# Substitutions in a minibinder against a muconolactone isomerase domain-containing protein

The target is a muconolactone isomerase domain-containing protein from a Myxococcales bacterium.

Target sequence: MRFLVISRQKPGLNDTQKQGLYQAVTAFHTNPGAVKVEADYALADRSGSYSVVDVPDRATLDAKMAAFAPFVTTEVLEVMPAAQG

Starting binder sequence: SIKAEIVENFEILMGGFGVDKESMKDFLKAVMKVFNDESILKELKKVAKKQLKEFKKLLKEDKDLSKKEKDILKMKIEAAEAAIKILEAELQ

The two are predicted to dock like this:
Amino acid sequence: MRFLVISRQKPGLNDTQKQGLYQAVTAFHTNPGAVKVEADYALADRSGSYSVVDVPDRATLDAKMAAFAPFVTTEVLEVMPAAQG
Amino acid sequence: SIKAEIVENFEILMGGFGVDKESMKDFLKAVMKVFNDESILKELKKVAKKQLKEFKKLLKEDKDLSKKEKDILKMKIEAAEAAIKILEAELQ
Repeated sequence: MRFLVISRQKPGLNDTQKQGLYQAVTAFHTNPGAVKVEADYALADRSGSYSVVDVPDRATLDAKMAAFAPFVTTEVLEVMPAAQG
Repeated sequence: SIKAEIVENFEILMGGFGVDKESMKDFLKAVMKVFNDESILKELKKVAKKQLKEFKKLLKEDKDLSKKEKDILKMKIEAAEAAIKILEAELQ
């Protein structure tokens, strides 16, 4: 299953909380598990990201994303390649 | 497994930066929204209790802690206590 994940930093994060977000991002890249990142774009102002991921099911994505809940808000949209259409 | 993933993420959050009561509430809310499984919640409670015990021991027994390190441990203790309270309420 393929998802567009739109993530935004929560307003008012202090420097220590931003460090926590960086640690969560690093932990994900170290062990992405069954999540395949097909595209990953940070916003130029570093306020968020747009990622396309391929996962076995929504629950696998949700389990990985729980680690980011203290630091970001997310929107998850199921997507498909436009050429299949 | 998803249970093992959530437990590992909880352990990383507890040991990491920016941990406070609100951080724990946000993590647990995300877990409960999608994983309403008593087995996961019981395991998280077990981990939180173990971590709380370890943080309290370090705060009490390690005489070389700086003021900053003590303050970080106190915040982690408060976060662990909040997590246990939330988990106990959900498990009732």

All structures and effects described here are computed predictions, plausible but unconfirmed by measurement.

## Phenylalanine 17 to serine

In the starting design, the first baseline, binder loop residue Phe17 rests against target Gln19 and hydrogen-bonds through its backbone to target Gln23. Substituting serine is predicted to weaken binding. The variant has no reliable bound arrangement, possibly because serine is too small and polar to replace the ring's packing.

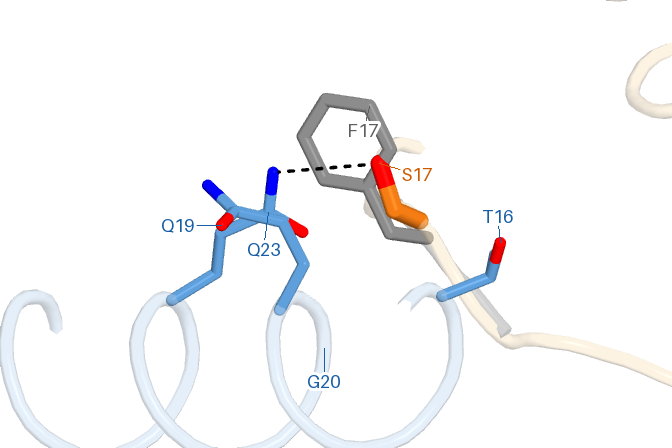
Phenylalanine 17 (gray) to serine (orange), with target Thr16, Gln19, Gly20 and Gln23 in blue. Here and below, any dashes link polar atoms that lie close in one sampled model; the text goes by what most predictions agree on, which may be fewer bonds.

## Phenylalanine 17 to valine, aspartate 26 to alanine

This variant changes the same loop residue along with Asp26, which sits on binder helix 2, forms a salt bridge with target Lys10 and touches target Ala69 and Pro70. The pair is expected to reduce affinity. The binder's placement is uncertain, and either the lost ring or the lost charge could be responsible.

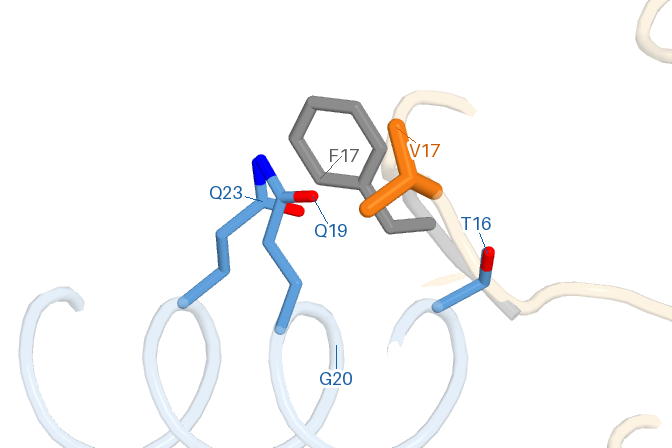
Phenylalanine 17 to valine, near target Gln19, Gly20 and Gln23.

## Glutamate 8 to tyrosine, phenylalanine 17 to serine

Glu8, on binder helix 1, only grazes target Asn31. Changing it to tyrosine while serine replaces binder Phe17 is predicted to destabilize the complex severely. No dependable contacts emerge, but the drop exceeds that of serine alone, suggesting that tyrosine adds its own cost.

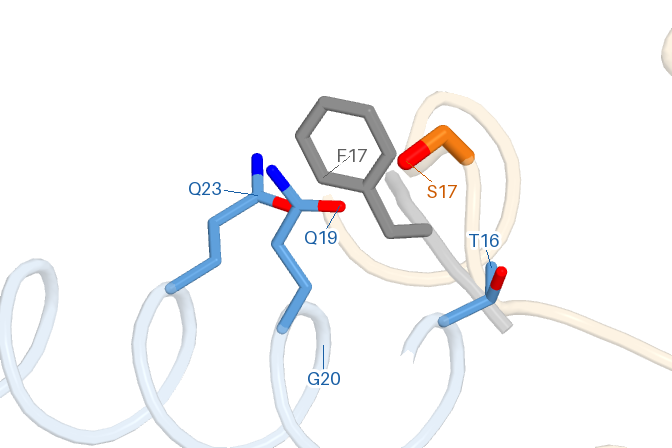
Phenylalanine 17 to serine, overlaid on the baseline pose near target Gln19 and Gln23.

## Leucine 13 to proline, glycine 16 to arginine

Binder Leu13 lies against target Pro70 and Phe71, while Gly16 in the binder loop brushes target Gln23. With proline and arginine in their places, affinity is expected to fall sharply. The binder cannot be placed reliably. Proline may distort helix 1 and remove hydrophobic packing, although arginine could also contribute.

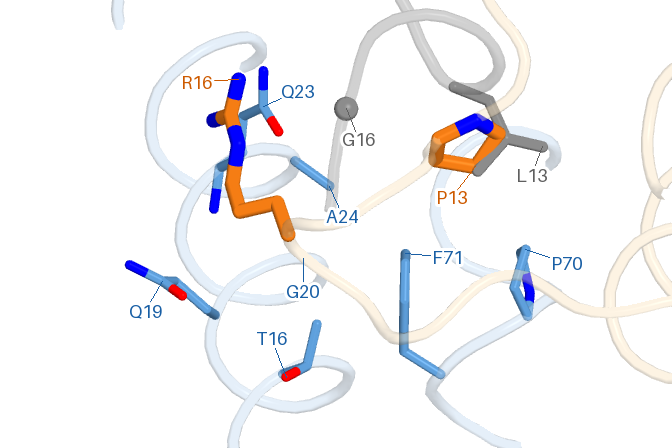
Leucine 13 to proline and glycine 16 to arginine, overlaid on the baseline pose near target Gln23, Pro70 and Phe71.

## Asparagine 9 to histidine

Asn9, on binder helix 1, hydrogen-bonds to the backbone of target Ala63 and touches target Ala67. Histidine here is predicted to weaken binding. Its contacts are unresolved, but a rigid ring may fit poorly so close to the target helix.

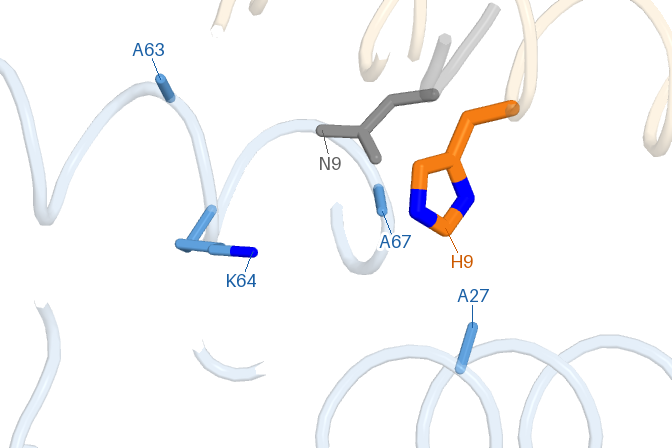
Asparagine 9 to histidine, beside target Ala27, Ala63, Lys64 and Ala67.

## Asparagine 9 to glutamine

Glutamine replaces the same binder asparagine, next to target Ala63 and Ala67. The substitution is predicted to strengthen binding greatly, and this variant becomes the baseline.

Binder Gln9 lies along target Lys64, Ala66 and Ala67, and the hydrogen bond moves to the backbone of Ala67. Binder Ile12 gains contact with target Ala27, while binder Ala30 leaves target Ala66. The extra methylene probably lets a slim, neutral amide reach a better backbone partner while covering more surface.

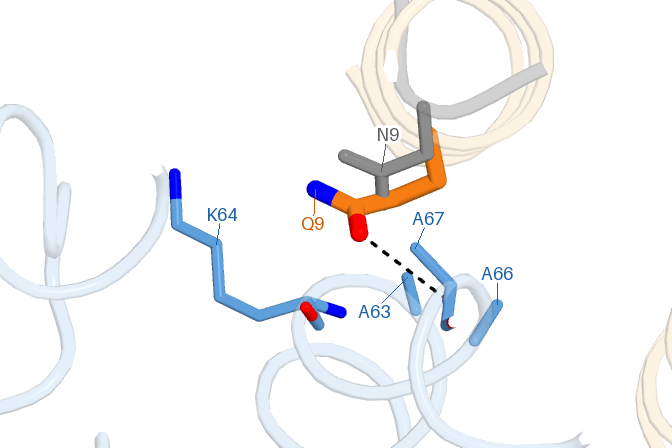
Asparagine 9 to glutamine, beside target Ala63, Lys64, Ala66 and Ala67.

## Aspartate 26 to glutamate

Binder Asp26 pairs with target Lys10 and touches target Pro70. Lengthening it to glutamate leaves predicted affinity about the same, so the baseline keeps aspartate. Both contacts persist, suggesting that either acid can reach the lysine.

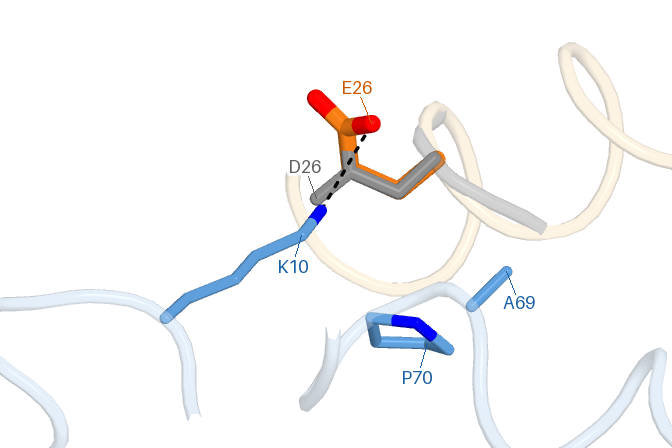
Aspartate 26 to glutamate, with target Lys10, Ala69 and Pro70.

## Aspartate 26 to tyrosine, valine 31 to asparagine

On binder helix 2, tyrosine replaces the acid paired with target Lys10, and asparagine replaces Val31, which skims target Ala66. Together they are predicted to destabilize the complex greatly. No trustworthy pose results. Removing the salt bridge and making a hydrophobic helix position polar are both plausible causes.

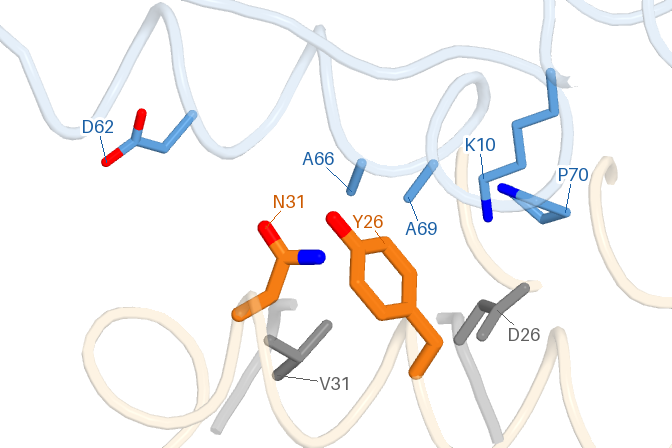
Aspartate 26 to tyrosine and valine 31 to asparagine, with target Lys10, Ala66 and Pro70.

## Isoleucine 12 to threonine

Ile12, on binder helix 1, leans on target Ala27. Threonine is expected to reduce affinity. It makes no lasting target contact, probably because it is too short and polar to cover the alanine. Binder Gln9 gains a hydrogen bond to the backbone of target Ala63, but binder Glu5, Gln9 and Phe35 lose packing against target Ala63, Ala66 and Ala59, respectively.

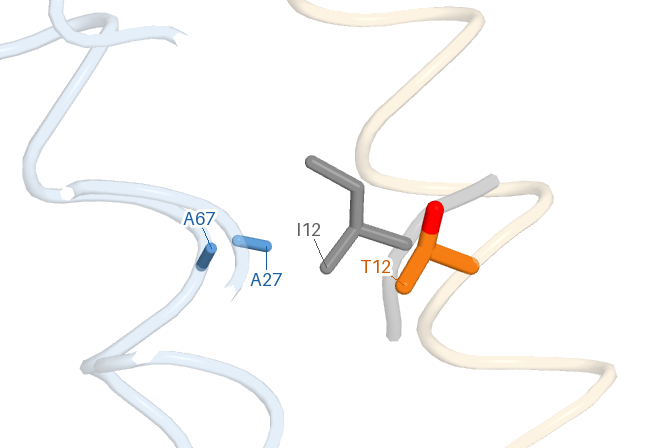
Isoleucine 12 to threonine, near target Ala27 and Ala67.

## Isoleucine 6 to leucine, serine 23 to aspartate

Binder Ile6, on helix 1, touches target Ala63, and binder Ser23, on helix 2, touches target Pro70. Substituting leucine and aspartate is predicted to weaken binding substantially.

Both contacts survive, and binder Asp23 adds a hydrogen bond to target Gln17. However, binder Gln9 loses target Ala66 and binder Phe17 loses target Gln19. The binder may shift at a cost that outweighs the new bond, though neither substitution can be singled out.

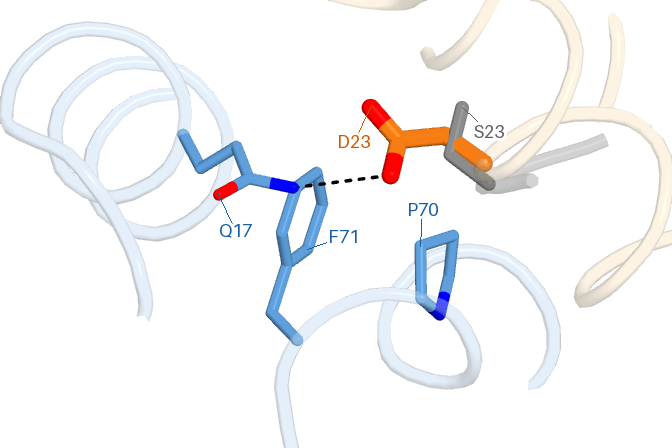
Serine 23 to aspartate, with target Gln17, Pro70 and Phe71.

## Glutamine 9 to arginine

Binder Gln9 spans target Lys64, Ala66 and Ala67 and hydrogen-bonds to the target backbone. A large reduction in affinity is expected with arginine, and the bound geometry becomes uncertain. Arginine may be too long for this site, and its charge may repel target Lys64.

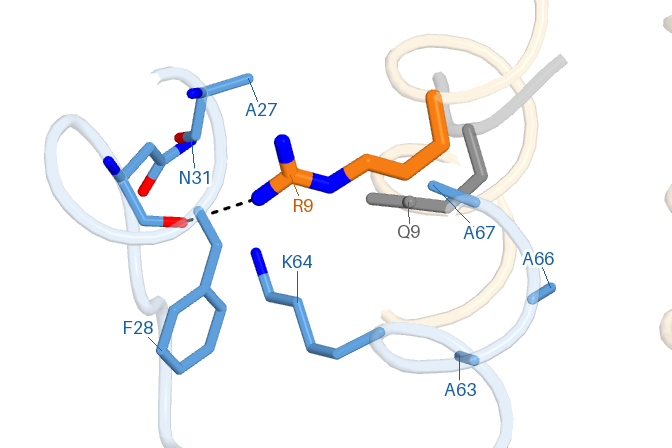
Glutamine 9 to arginine, among target Phe28, Asn31, Lys64 and Ala67.

## Glutamate 5 to isoleucine, phenylalanine 17 to proline

Glu5, on binder helix 1, contacts target Ala63 and Lys64, forming a salt bridge with the latter. Binder Phe17 still meets target Gln19 and Gln23. Replacing the two with isoleucine and proline is predicted to stabilize the complex, and both enter the baseline.

Binder Ile5 keeps the packing without the salt bridge. Binder Pro17 loses the backbone hydrogen bond but fits against target Gln19, Gly20 and Gln23. Isoleucine may suit the alanine and the lysine's hydrocarbon stem, while proline may stiffen the loop as serine and valine cannot. Their separate contributions are unknown.

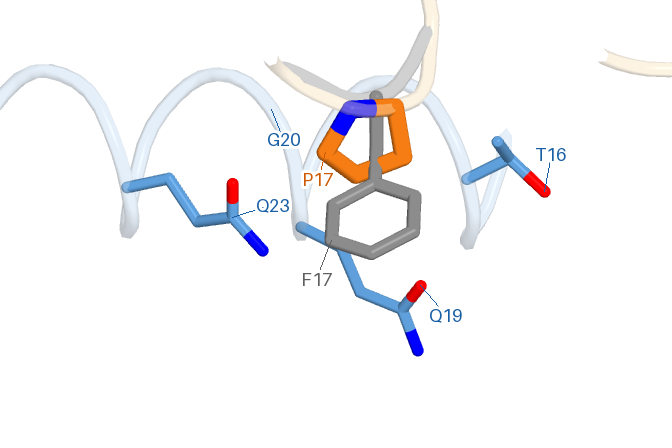
Phenylalanine 17 to proline, near target Gln19, Gly20 and Gln23.

## Aspartate 26 to glutamate, alongside Ile5 and Pro17

Binder Asp26, still contacting target Lys10 and Pro70, again becomes glutamate. On this baseline the substitution is expected to enhance affinity, and it is carried forward.

Binder Glu26 keeps the same partners, while binder Ile12 gains target Ala67. The local contacts do not explain why the outcome differs this time. Perhaps the longer side chain lets the altered binder settle more closely.

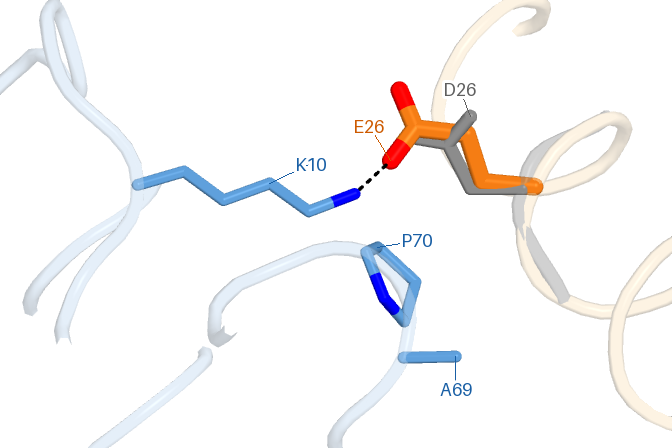
Aspartate 26 to glutamate, beside target Lys10, Ala69 and Pro70.

## Glutamate 26 to glutamine

Glutamine keeps the shape of binder Glu26 but removes the charge facing target Lys10. This is predicted to weaken binding. Contact with target Pro70 remains, but the salt bridge becomes a hydrogen bond, and binder Ile12 loses target Ala67. The charge itself therefore appears to matter.

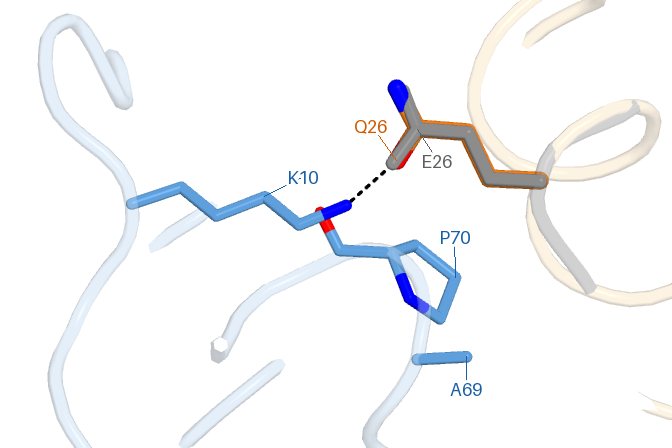
Glutamate 26 to glutamine, with target Lys10, Ala69 and Pro70.

## Glutamate 26 to alanine, valine 34 to isoleucine

Alanine replaces binder Glu26, the partner of target Lys10, and isoleucine replaces binder Val34, which meets target Asp62 from helix 2. The variant is predicted to destabilize the complex markedly.

Binder Ile34 keeps its contact, but binder Ala26 scarcely reaches target Lys10, Ala69 and Pro70, and binder Ile12 loses target Ala67. The missing salt bridge is the likelier cause, although a cost from isoleucine cannot be excluded.

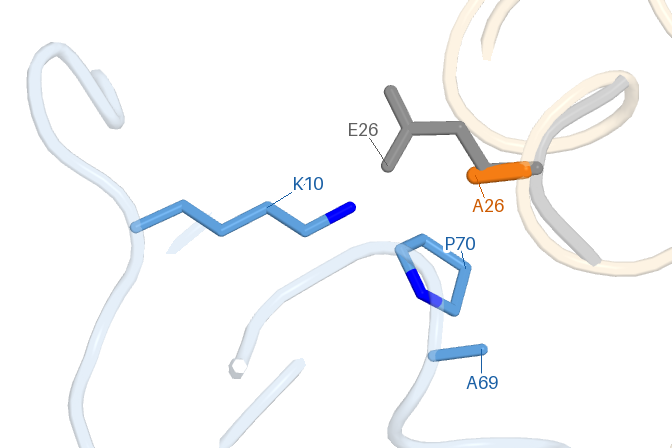
Glutamate 26 to alanine, with target Lys10, Ala69 and Pro70.

## Isoleucine 6 to alanine

Binder Ile6 covers target Ala63. Trimming it to alanine is expected to reduce affinity. Binder Ala6 has no consistent target contact, binder Ile2 and Phe35 both lose target Ala59, and Phe35 also loses target Asp62. Isoleucine's bulk probably supports this whole hydrophobic cluster.

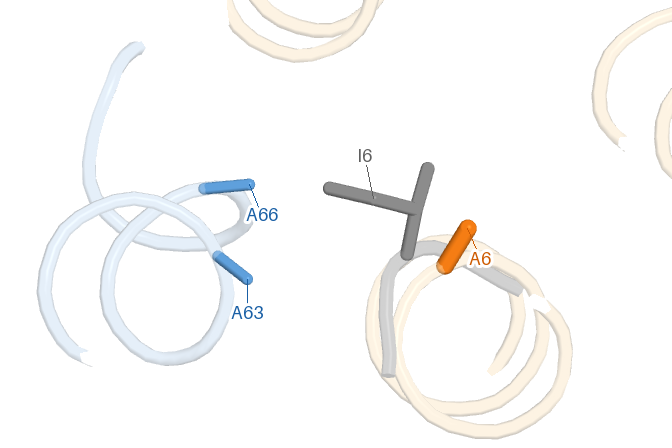
Isoleucine 6 to alanine, near target Ala63 and Ala66.

## The combined substitutions at positions 5, 9, 17 and 26

The best design combines glutamate 5 to isoleucine, asparagine 9 to glutamine, phenylalanine 17 to proline and aspartate 26 to glutamate. Together they are predicted to strengthen binding greatly over the start, with a confidently modelled interface.

Final binder sequence: SIKAIIVEQFEILMGGPGVDKESMKEFLKAVMKVFNDESILKELKKVAKKQLKEFKKLLKEDKDLSKKEKDILKMKIEAAEAAIKILEAELQ

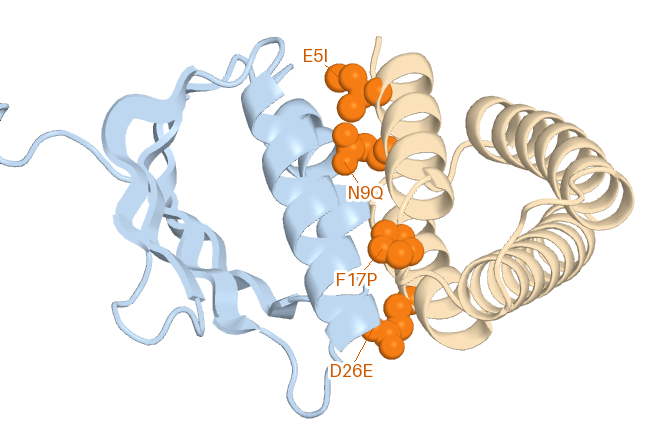
The final complex, with the target pale blue, the binder pale orange and the substituted side chains as orange spheres.

The predictions favor hydrophobic coverage of the target's alanine-rich helices. Binder Ile2, Ile5, Ile6, Phe27, Val34 and Phe35 cover the target stretch from Ala59 to Ala67. Binder Ile12 bridges target Ala24, Ala27 and Ala67, while binder Leu13 and Ser23 meet the target loop at Pro70. Proline at binder position 17 is favored, at least together with Ile5.

Among polar contacts, the predictions favor glutamine at binder position 9 to reach the target backbone, and an acid at position 26 for target Lys10, preferably glutamate in the final context. Binder Glu8 also ends up engaging target Asn31 and Lys64.

They disfavor histidine or arginine at binder position 9, smaller side chains at 6 and 12, serine at 17 and loss of charge at 26. Proline at 13 and aspartate at 23 also warrant caution, though each appears only alongside another substitution.